# Stepwise mutation of a nanobody against an Anopheles MD-2-related protein

The starting design is a 112-residue nanobody that sits against an MD-2-related lipid-recognition domain-containing protein from Anopheles, mainly through CDR3. All structures and outcomes here are computed predictions, untested by experiment.

Target: MFAWQYRILLLVTSIMVTVAIQANFERLEQPSGKEYVDYDLRVRKFNRTAVTLNGTISINQIMDNTMIFDSDVFLSRLGNQQFLHSPLHLPSTGLCELVNHVRKEYPLILEDIENFPQSGECPISVRTMYVKDKMFPTEILPTPISAGLWKMIFSSKLNEKVIFELIAIIRISDSF

Starting design: EVQLVESGGGLVQAGGSLRLSCVASGITISNGILAWYRQPPGNERDWVATIWGEDTYYADSVKGRFTVSRDNAKNTLYLQMNSLEPEDTATYYCWDFSRFIWGQGTLVTVSS

Modelled complex:
């Protein structure tokens, strides 16, 4: 027979295990550049608390390091349309180098993406990549992190002209 | 409420050293992403240094002279500034990525 204090310990421990930060895709938009990369992705409600990303990403032209990737980050702590712009100047990188970095540092974002370019593949060939039931990998988020809407604007430039853009909005919420 | 409070600024001769502190309250800063920025008089804020977990990053103008660090026990971010130059004169701010929160700033004046 276990002491009642041990029962309290097990109860408290099981309660602690159920607390988590939830992050889900809220919206994904592509304002421009489908002739280069076509993001035909859908955000679907998987269940009451989970959202998945599904569809295809088509690389319609050969890509290389002359195409420079940039990113910007915004936060709406209230979850409305009033976004704070990050003061960070995120470094620019060539598209082939971006693939190398992602495969090395963030392999979890590739988990449900078929046909993603290989490390060292440059130029990157024309292809279709397939995304099935992809959830945002919350373990890559820094902690602590604010609840609210986080907006990322990704762009690629050739000769300083934007050739495609992608806007991703994720919602981060506290869980109890 | 999350707050960042800088201290340690002042007047220092060129070639001197100074250590700035940024005390966080309402949030634990261990493993977080925090940065130092500076605003020279009449100019925009410029990035100085960032700490992300145990990784550190520096603007070219301060590499080898400045060191960013964190004391988790005191919930405090530091900027050690050595070999100070008149061009380092600015109000120094800490910034927290997790909530996009700024401190109030601390003035550093480097005289020639």
């Amino acid at each position: 027979m276990f002491a009642w204090q041990y029962r309290i310990l097990l109860l408290v421990t099981s309660i602690m295990v159920t607390v988590a930060i939830q992050a889900n895709f809220e919206r994904l938009e592509q304002p421009s550049g489908k002739e280069y990369v076509d993001y035909d992705l859908r955000v679907r409600k998987f269940n009451r608390t989970a959202v998945t990303l599904n569809g295809t990403i088509s690389i319609n032209q050969i890509m290389d390091n002359t195409m420079i990737f940039d990113s910007d980050v915004f936060l709406s702590r209230l979850g409305n349309q009033q976004f704070l712009h990050s003061p960070l100047h995120l470094p620019s990188t060539g598209l082939c180098e971006l693939v190398n970095h992602v495969r090395k540092e963030y392999p979890l974002i590739l988990e449900d993406i078929e046909n993603f370019p290989q490390s060292g593949e440059c130029p990157i060939s024309v292809r279709t990549m397939y995304v099935k039931d992809k959830m945002f990998p919350t373990e890559i988020l820094p902690t602590p992190i604010s609840a609210g809407l986080w907006k990322m604007i990704f762009s690629s430039k050739l000769n300083e002209k934007v050739i495609f853009e992608l806007i991703a909005i994720i919602r981060i919420s506290d869980s109890f | 409420e999350v707050q960042l409070v800088e201290s340690g600024g002042g007047l220092v001769q060129a070639g001197g050293s100074l250590r700035l502190s940024c005390v966080a309250s309402g949030i634990t800063i261990s493993n977080g992403i925090l940065a130092w920025y500076r605003q020279p008089p009449g100019n925009e804020r410029d990035w100085v240094a960032t700490i992300w977990g145990e990784d550190t990053y520096y603007a070219d103008s301060v590499k080898g002279r400045f060191t960013v660090s964190r004391d988790n026990a005191k919930n405090t971010l530091y900027l050690q500034m050595n070999s100070l130059e008149p061009e380092d004169t600015a109000t120094y701010y800490c910034w927290d990525f997790s909530r996009f929160i700024w401190g109030q700033g601390t003035l550093v004046t480097v005289s020639s």

Numbering is sequential along each chain. Binder F97 rests against target L88, P142 and W150, while binder S98 pairs its backbone with target S146. Binder Y37, W95 and W102 gather around target P87. Each step mutates the best design so far, and only improvements are carried forward.

## Step 1: F100->L and I101->F

In CDR3, F100 lies against target F74, L75, L84, H85, S86 and W150, and I101 grazes target R77. The model suggests that these mutations leave affinity far lower than before. No reliable binding pose emerges, so contacts cannot explain the loss.

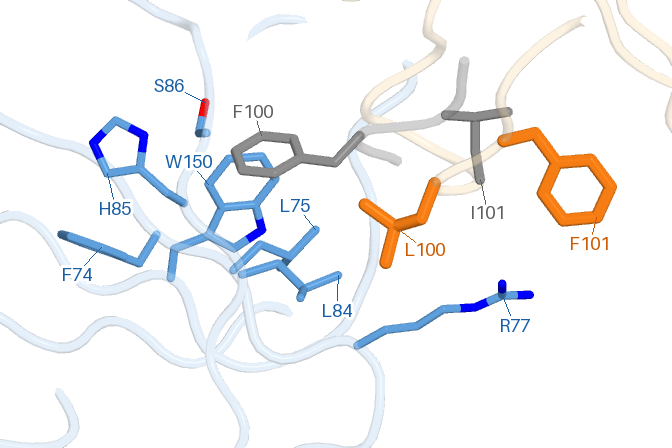
F100->L and I101->F near target F74, R77 and W150, with old side chains gray, new ones orange and target residues blue. In every panel, a dashed line is a polar contact in that particular model; the text counts only contacts that most of the models share.

## Step 2: F97->Y and S98->L

F97 contacts target L88, P142 and W150, and S98 meets target P144, I145 and S146. The pair is a large predicted regression from the best design so far. The binder cannot be placed with confidence; either the added hydroxyl or the bulkier leucine may crowd the site.

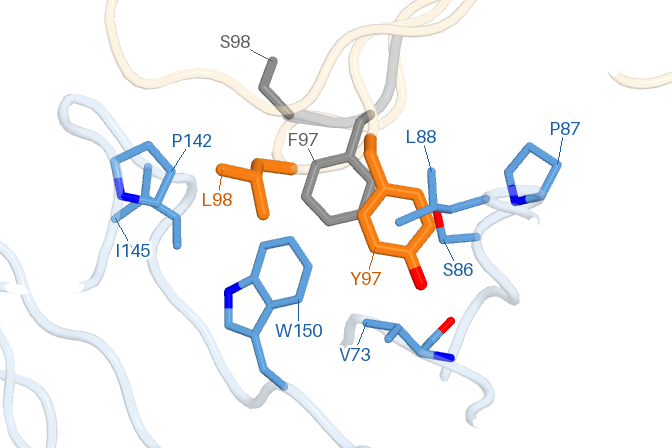
F97->Y and S98->L near target L88, P142, I145 and W150.

## Step 3: S30->T and F100->P

S30 in CDR1 brushes target T143 and P144, while F100 occupies the patch around target L75 and W150. According to the prediction, these mutations make the binder far worse at holding the target. The pose is again uncertain. Proline could distort CDR3, but its effect is not isolated.

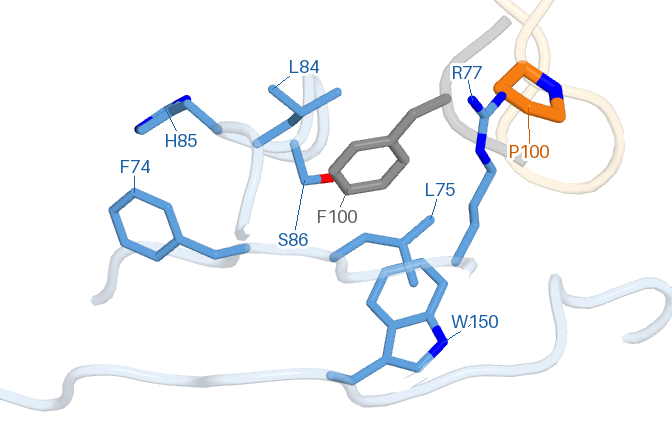
F100->P near target F74, L75, L84 and W150.

## Step 4: S98->G and F100->D

S98 leans on target P144 and I145, and F100 covers its largely hydrophobic patch. The model suggests that the pair raises affinity, and both mutations are kept.

G98 hydrogen-bonds through its backbone to target S146, and D100 forms a salt bridge with target R77. The pose shifts, bringing binder N31, W47 and W52 onto target T143, H89 and L90, respectively. The smaller side chains and new charge pair may together let the nanobody settle across a broader surface.

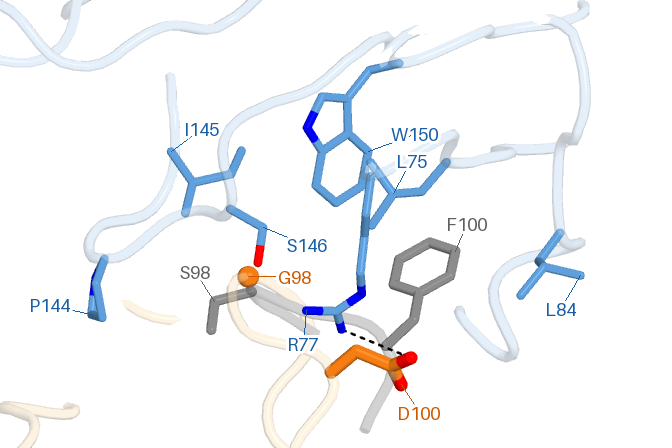
S98->G and F100->D near target R77, P144, I145 and S146.

## Step 5: F97->A

F97 now nestles among target V73, L88, P142 and W150. Alanine gives a large predicted regression, with no dependable pose. This lone mutation suggests that the phenyl ring anchors the interface by filling a hydrophobic hollow that a methyl group cannot.

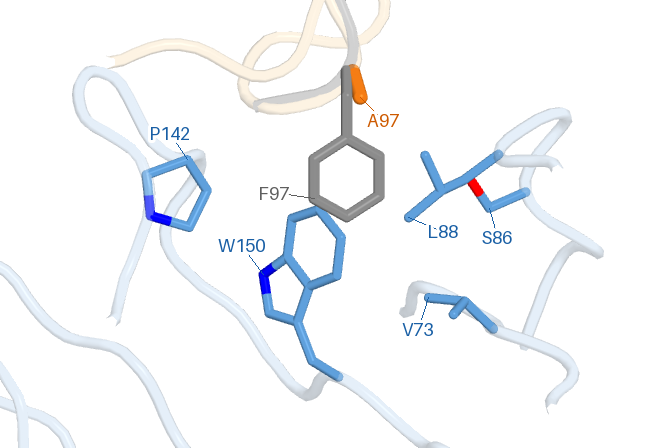
F97->A near target V73, L88, P142 and W150.

## Step 6: Y57->L and R99->E

Y57 in CDR2 covers target L90 and P91. R99 in CDR3 rests on target P144, its backbone hydrogen-bonded to target R77. According to the prediction, the pair makes the binder worse at holding the target.

L57 retains only target P91, and E99 scarcely reaches its partners. New hydrogen bonds to target T143 and H101 apparently fail to compensate, and the glutamate forms no salt bridge with target R77.

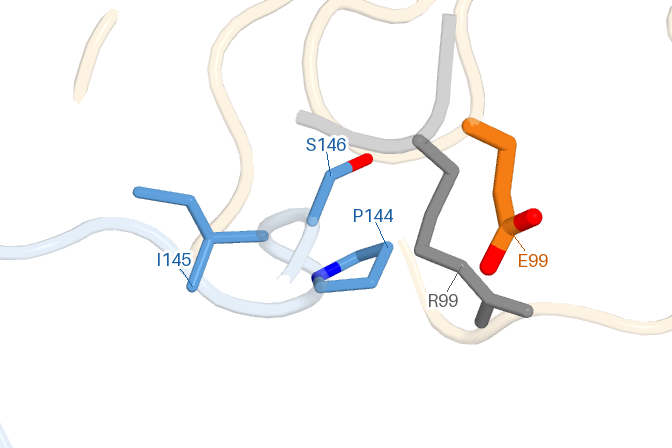
R99->E near target P144, I145 and S146.

## Step 7: G32->A and T56->I

G32 in CDR1 skims target P142 and T143, while T56 in CDR2 has no lasting contact. The model suggests that these mutations leave affinity higher than before, and both are kept.

A32 gains a backbone-to-backbone hydrogen bond with target T143, whereas I56 still has no steady partner. Alanine is less flexible than glycine and may hold the loop in a bonding shape, although an indirect contribution from I56 cannot be excluded.

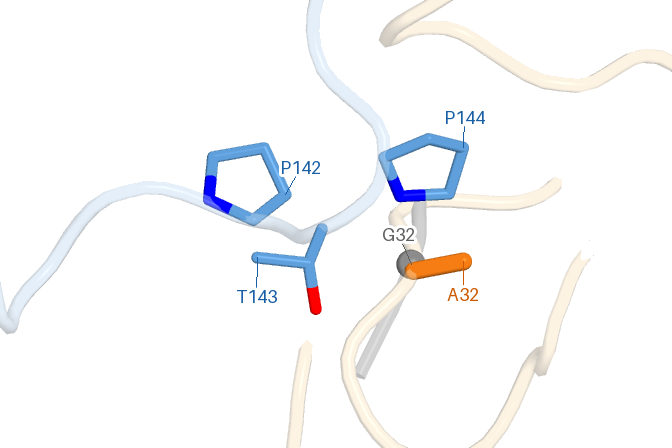
G32->A near target P142, T143 and P144.

## Step 8: T28->S and D55->T

T28 in CDR1 lightly touches target T143 and P144. D55 in CDR2 hydrogen-bonds to target H101 but lies near the similarly charged target E105. Predicted binding is about level with the best design so far, which stays in place.

S28 remains peripheral. T55 sheds both the repulsion and the hydrogen bond, effects that may cancel. The bond from A32 to target T143 and the packing of Y37 on target P87 also lapse.

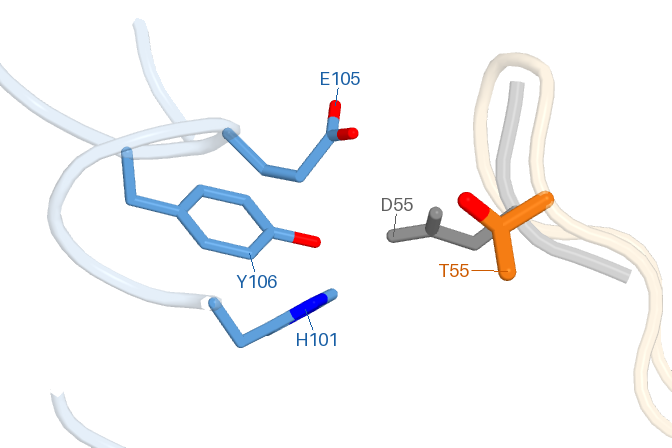
D55->T near target H101, E105 and Y106.

## Step 9: N31->E and T50->D

N31 in CDR1 hydrogen-bonds to target L141 and T143, and T50 in CDR2 to the backbone of target H89. According to the prediction, the pair greatly weakens the binder's hold.

The pose shifts. D50 contacts target P87 and H89, but E31 disengages, and binder I27 and A32 lose their interactions with target P144 and T143. Loosening of CDR1 probably contributes, whichever mutation drives it.

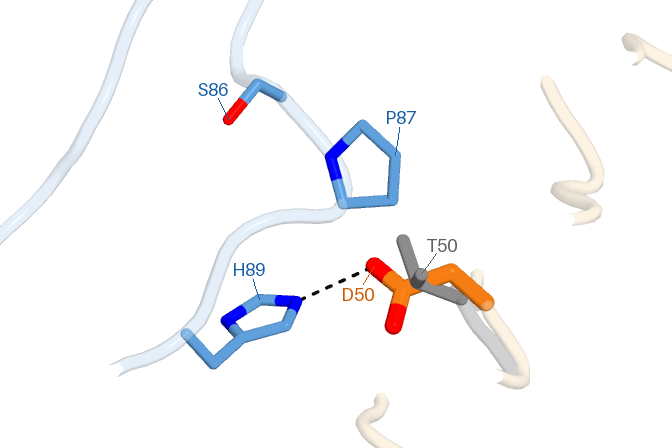
T50->D near target S86, P87 and H89, with the old binder laid onto the new pose.

## Step 10: F97->M and R99->F

F97 fills its hollow, and R99 lies on target P144, close to the positive target R77. The model suggests that these mutations lower affinity.

M97 keeps target L88 and W150 but loses V73 and P142. F99 adds contact with target I145, while A32 loses its bond to target T143. A flexible methionine may fill the hollow less completely than a flat ring.

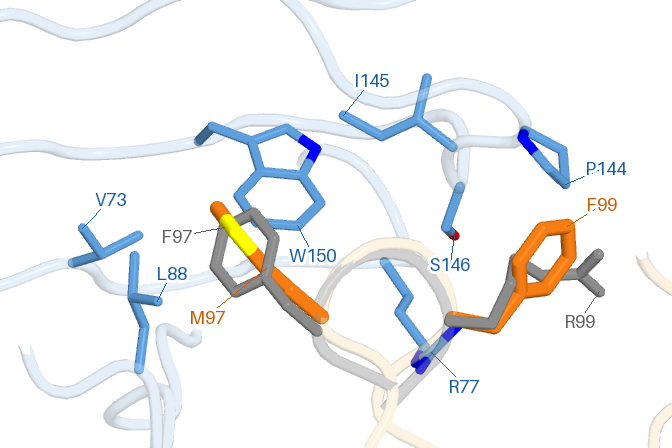
F97->M and R99->F near target V73, R77, L88 and P144.

## Step 11: R99->L

R99 bonds through its backbone to target R77 and lies against target P144. Leucine is a predicted improvement on the best design so far and is kept. L99 preserves both interactions, so the likely gain is relief of repulsion from target R77, with a nonpolar side chain well suited to the proline ring.

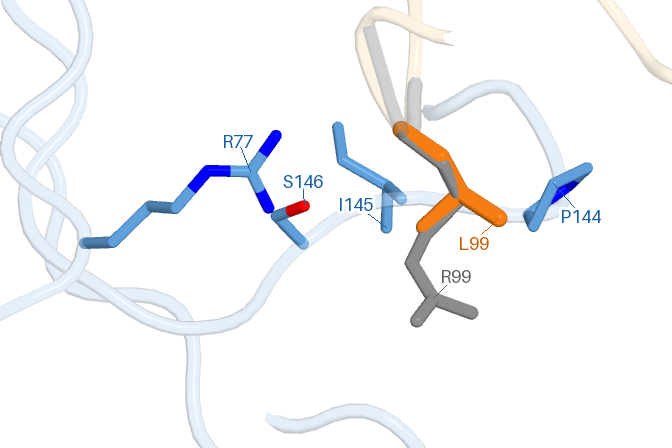
R99->L near target R77, P144, I145 and S146.

## Step 12: Y57->V and F97->L

Y57 spans target L90 and P91, and F97 reaches target V73, L88, P142 and W150. According to the prediction, the pair makes the binder far worse at holding the target.

V57 keeps its partners, but L97 trades target V73 and P142 for L75 and R77. Binder A32, Y37 and T50 lose hydrogen bonds to the target backbone, suggesting that the smaller side chains seat the interface differently.

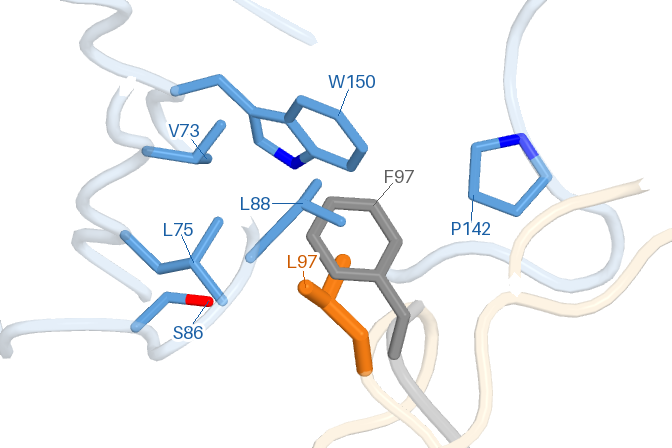
F97->L near target V73, L75, L88 and W150.

## Step 13: T50->L and L99->W

T50 bonds to the backbone of target H89, and L99 rests on target P144. Together, the mutations give a large predicted regression.

L50 touches target L88 but has no hydroxyl to keep the bond, and W99 extends to target S146. Binder N31 and A32 lose bonds to target L141 and T143, respectively. Lost polarity, added bulk or both may be responsible.

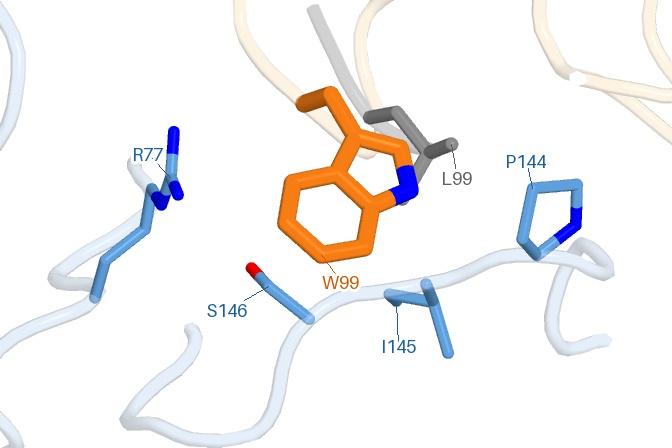
L99->W near target R77, P144 and S146.

## Step 14: D55->T and Y57->F

D55 sits by target H101 and E105, and Y57 on target L90 and P91. The model suggests that the pair leaves affinity about where it was, and neither mutation is kept. T55 makes only glancing contact, while F57 preserves the packing, so the tyrosine hydroxyl appears dispensable.

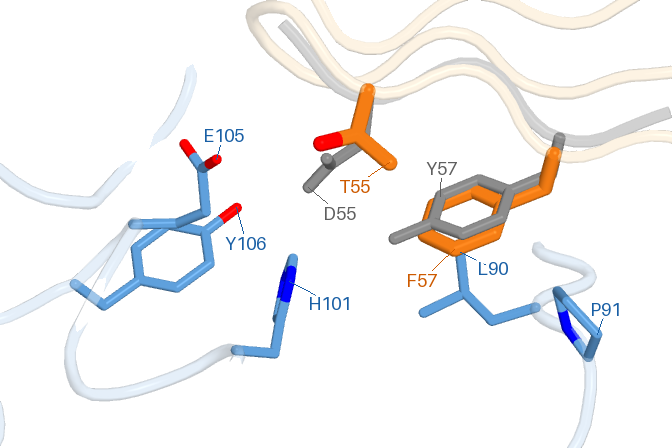
D55->T and Y57->F near target L90, P91, H101 and E105.

## Step 15: N31->H and L99->F

N31 bonds to the backbone of target L141 and T143, and L99 contacts target P144. According to the prediction, these mutations weaken the binder's hold.

H31 keeps only the pairing with target T143. F99 spreads onto target I145 and S146, while G98 loses part of its hydrogen bonding to that serine. The extra packing seems not to repay the lost polar contacts.

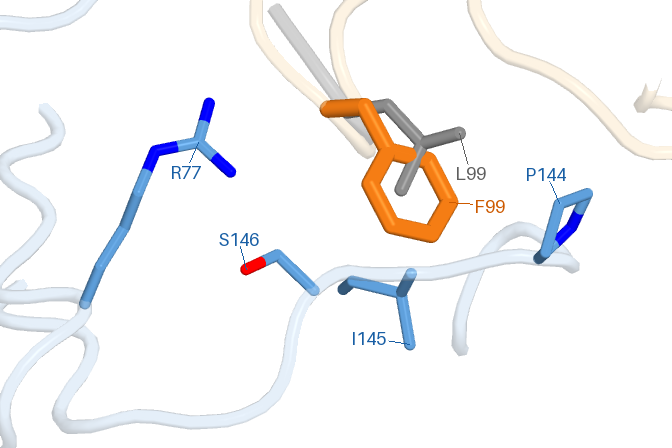
L99->F near target P144, I145 and S146.

## Step 16: N31->G and T50->I

The N31 and T50 side chains bond to the target backbone at L141 and H89, respectively. The pair is predicted to fall far behind the best design so far.

G31 still pairs with target T143 and I50 touches target L88, but both side-chain bonds vanish, a plausible cause of the decline. Isoleucine shares threonine's branching but lacks its hydroxyl.

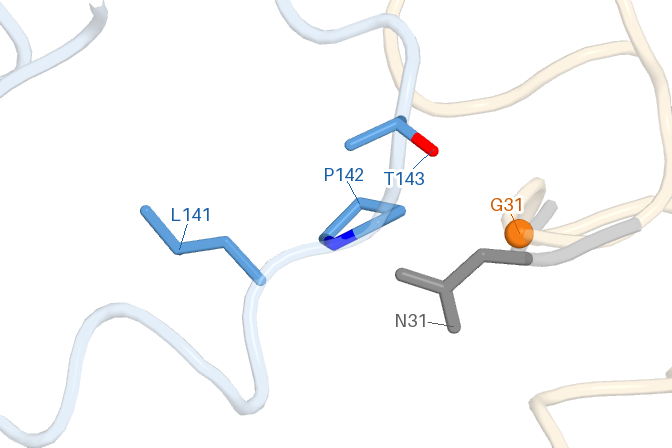
N31->G near target L141, P142 and T143.

## Step 17: Y57->V and G98->A

Y57 covers target L90 and P91, and G98 hydrogen-bonds to target S146. The model suggests that these mutations leave affinity far lower than before.

V57 retains only target P91, and A98 meets target I145 instead of bonding to S146. Binder T50 and W52 also lose contacts. Even a methyl group at position 98 may obstruct close approach in this pose, though the valine could share the blame.

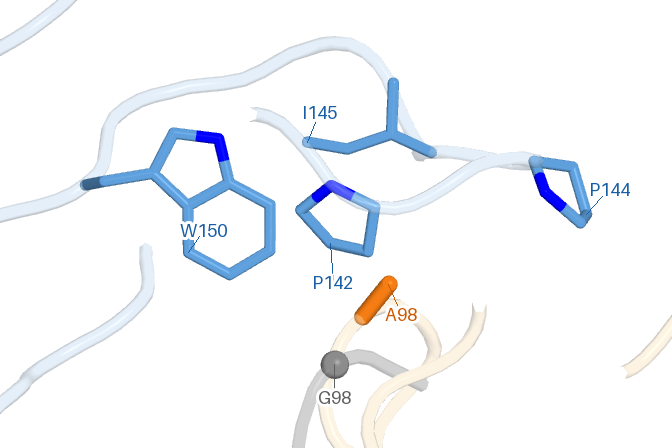
G98->A near target P142, P144, I145 and W150.

## The design with G32->A, T56->I, S98->G, R99->L and F100->D

The best design overall combines steps 4, 7 and 11. It is predicted to bind far better than the start, with a confidently modelled interface.

Final design: EVQLVESGGGLVQAGGSLRLSCVASGITISNAILAWYRQPPGNERDWVATIWGEDIYYADSVKGRFTVSRDNAKNTLYLQMNSLEPEDTATYYCWDFGLDIWGQGTLVTVSS

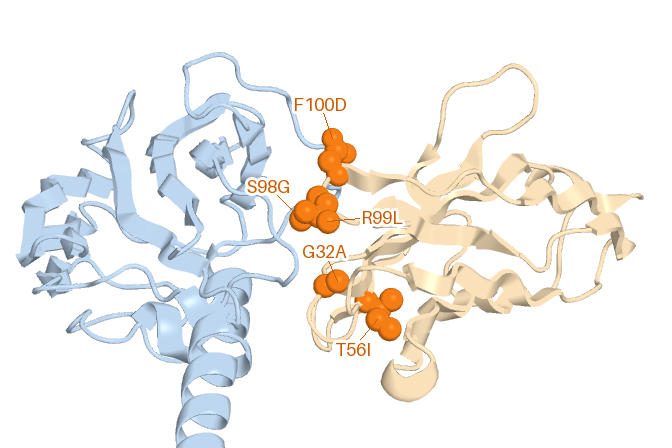
The final complex, with the target pale blue, the binder pale orange and side chains that differ from the start as orange spheres.

## What this target wants from a binder

The predictions favor phenylalanine at binder position 97, set among target V73, L88, P142 and W150. Every design replacing it fares worse, though only alanine is tested alone. Beside it, they favor glycine at 98 against target S146 together with aspartate at 100 opposite target R77, and an uncharged, medium-sized leucine at 99 on target P144.

Around this core, the favored design hydrogen-bonds to the target backbone through N31, A32, Y37 and T50, and lays aromatic W47, W52, Y57, W95 and W102 along target P87 to P91. Threonine at 55 and phenylalanine at 57 appear tolerated.

The predictions argue against positive charge at 99. On the less direct evidence of paired mutations, they also disfavor glutamate or large rings there, aliphatic residues at 57, added bulk at 98, and replacing the small, neutral hydrogen-bonding side chains at 31 and 50.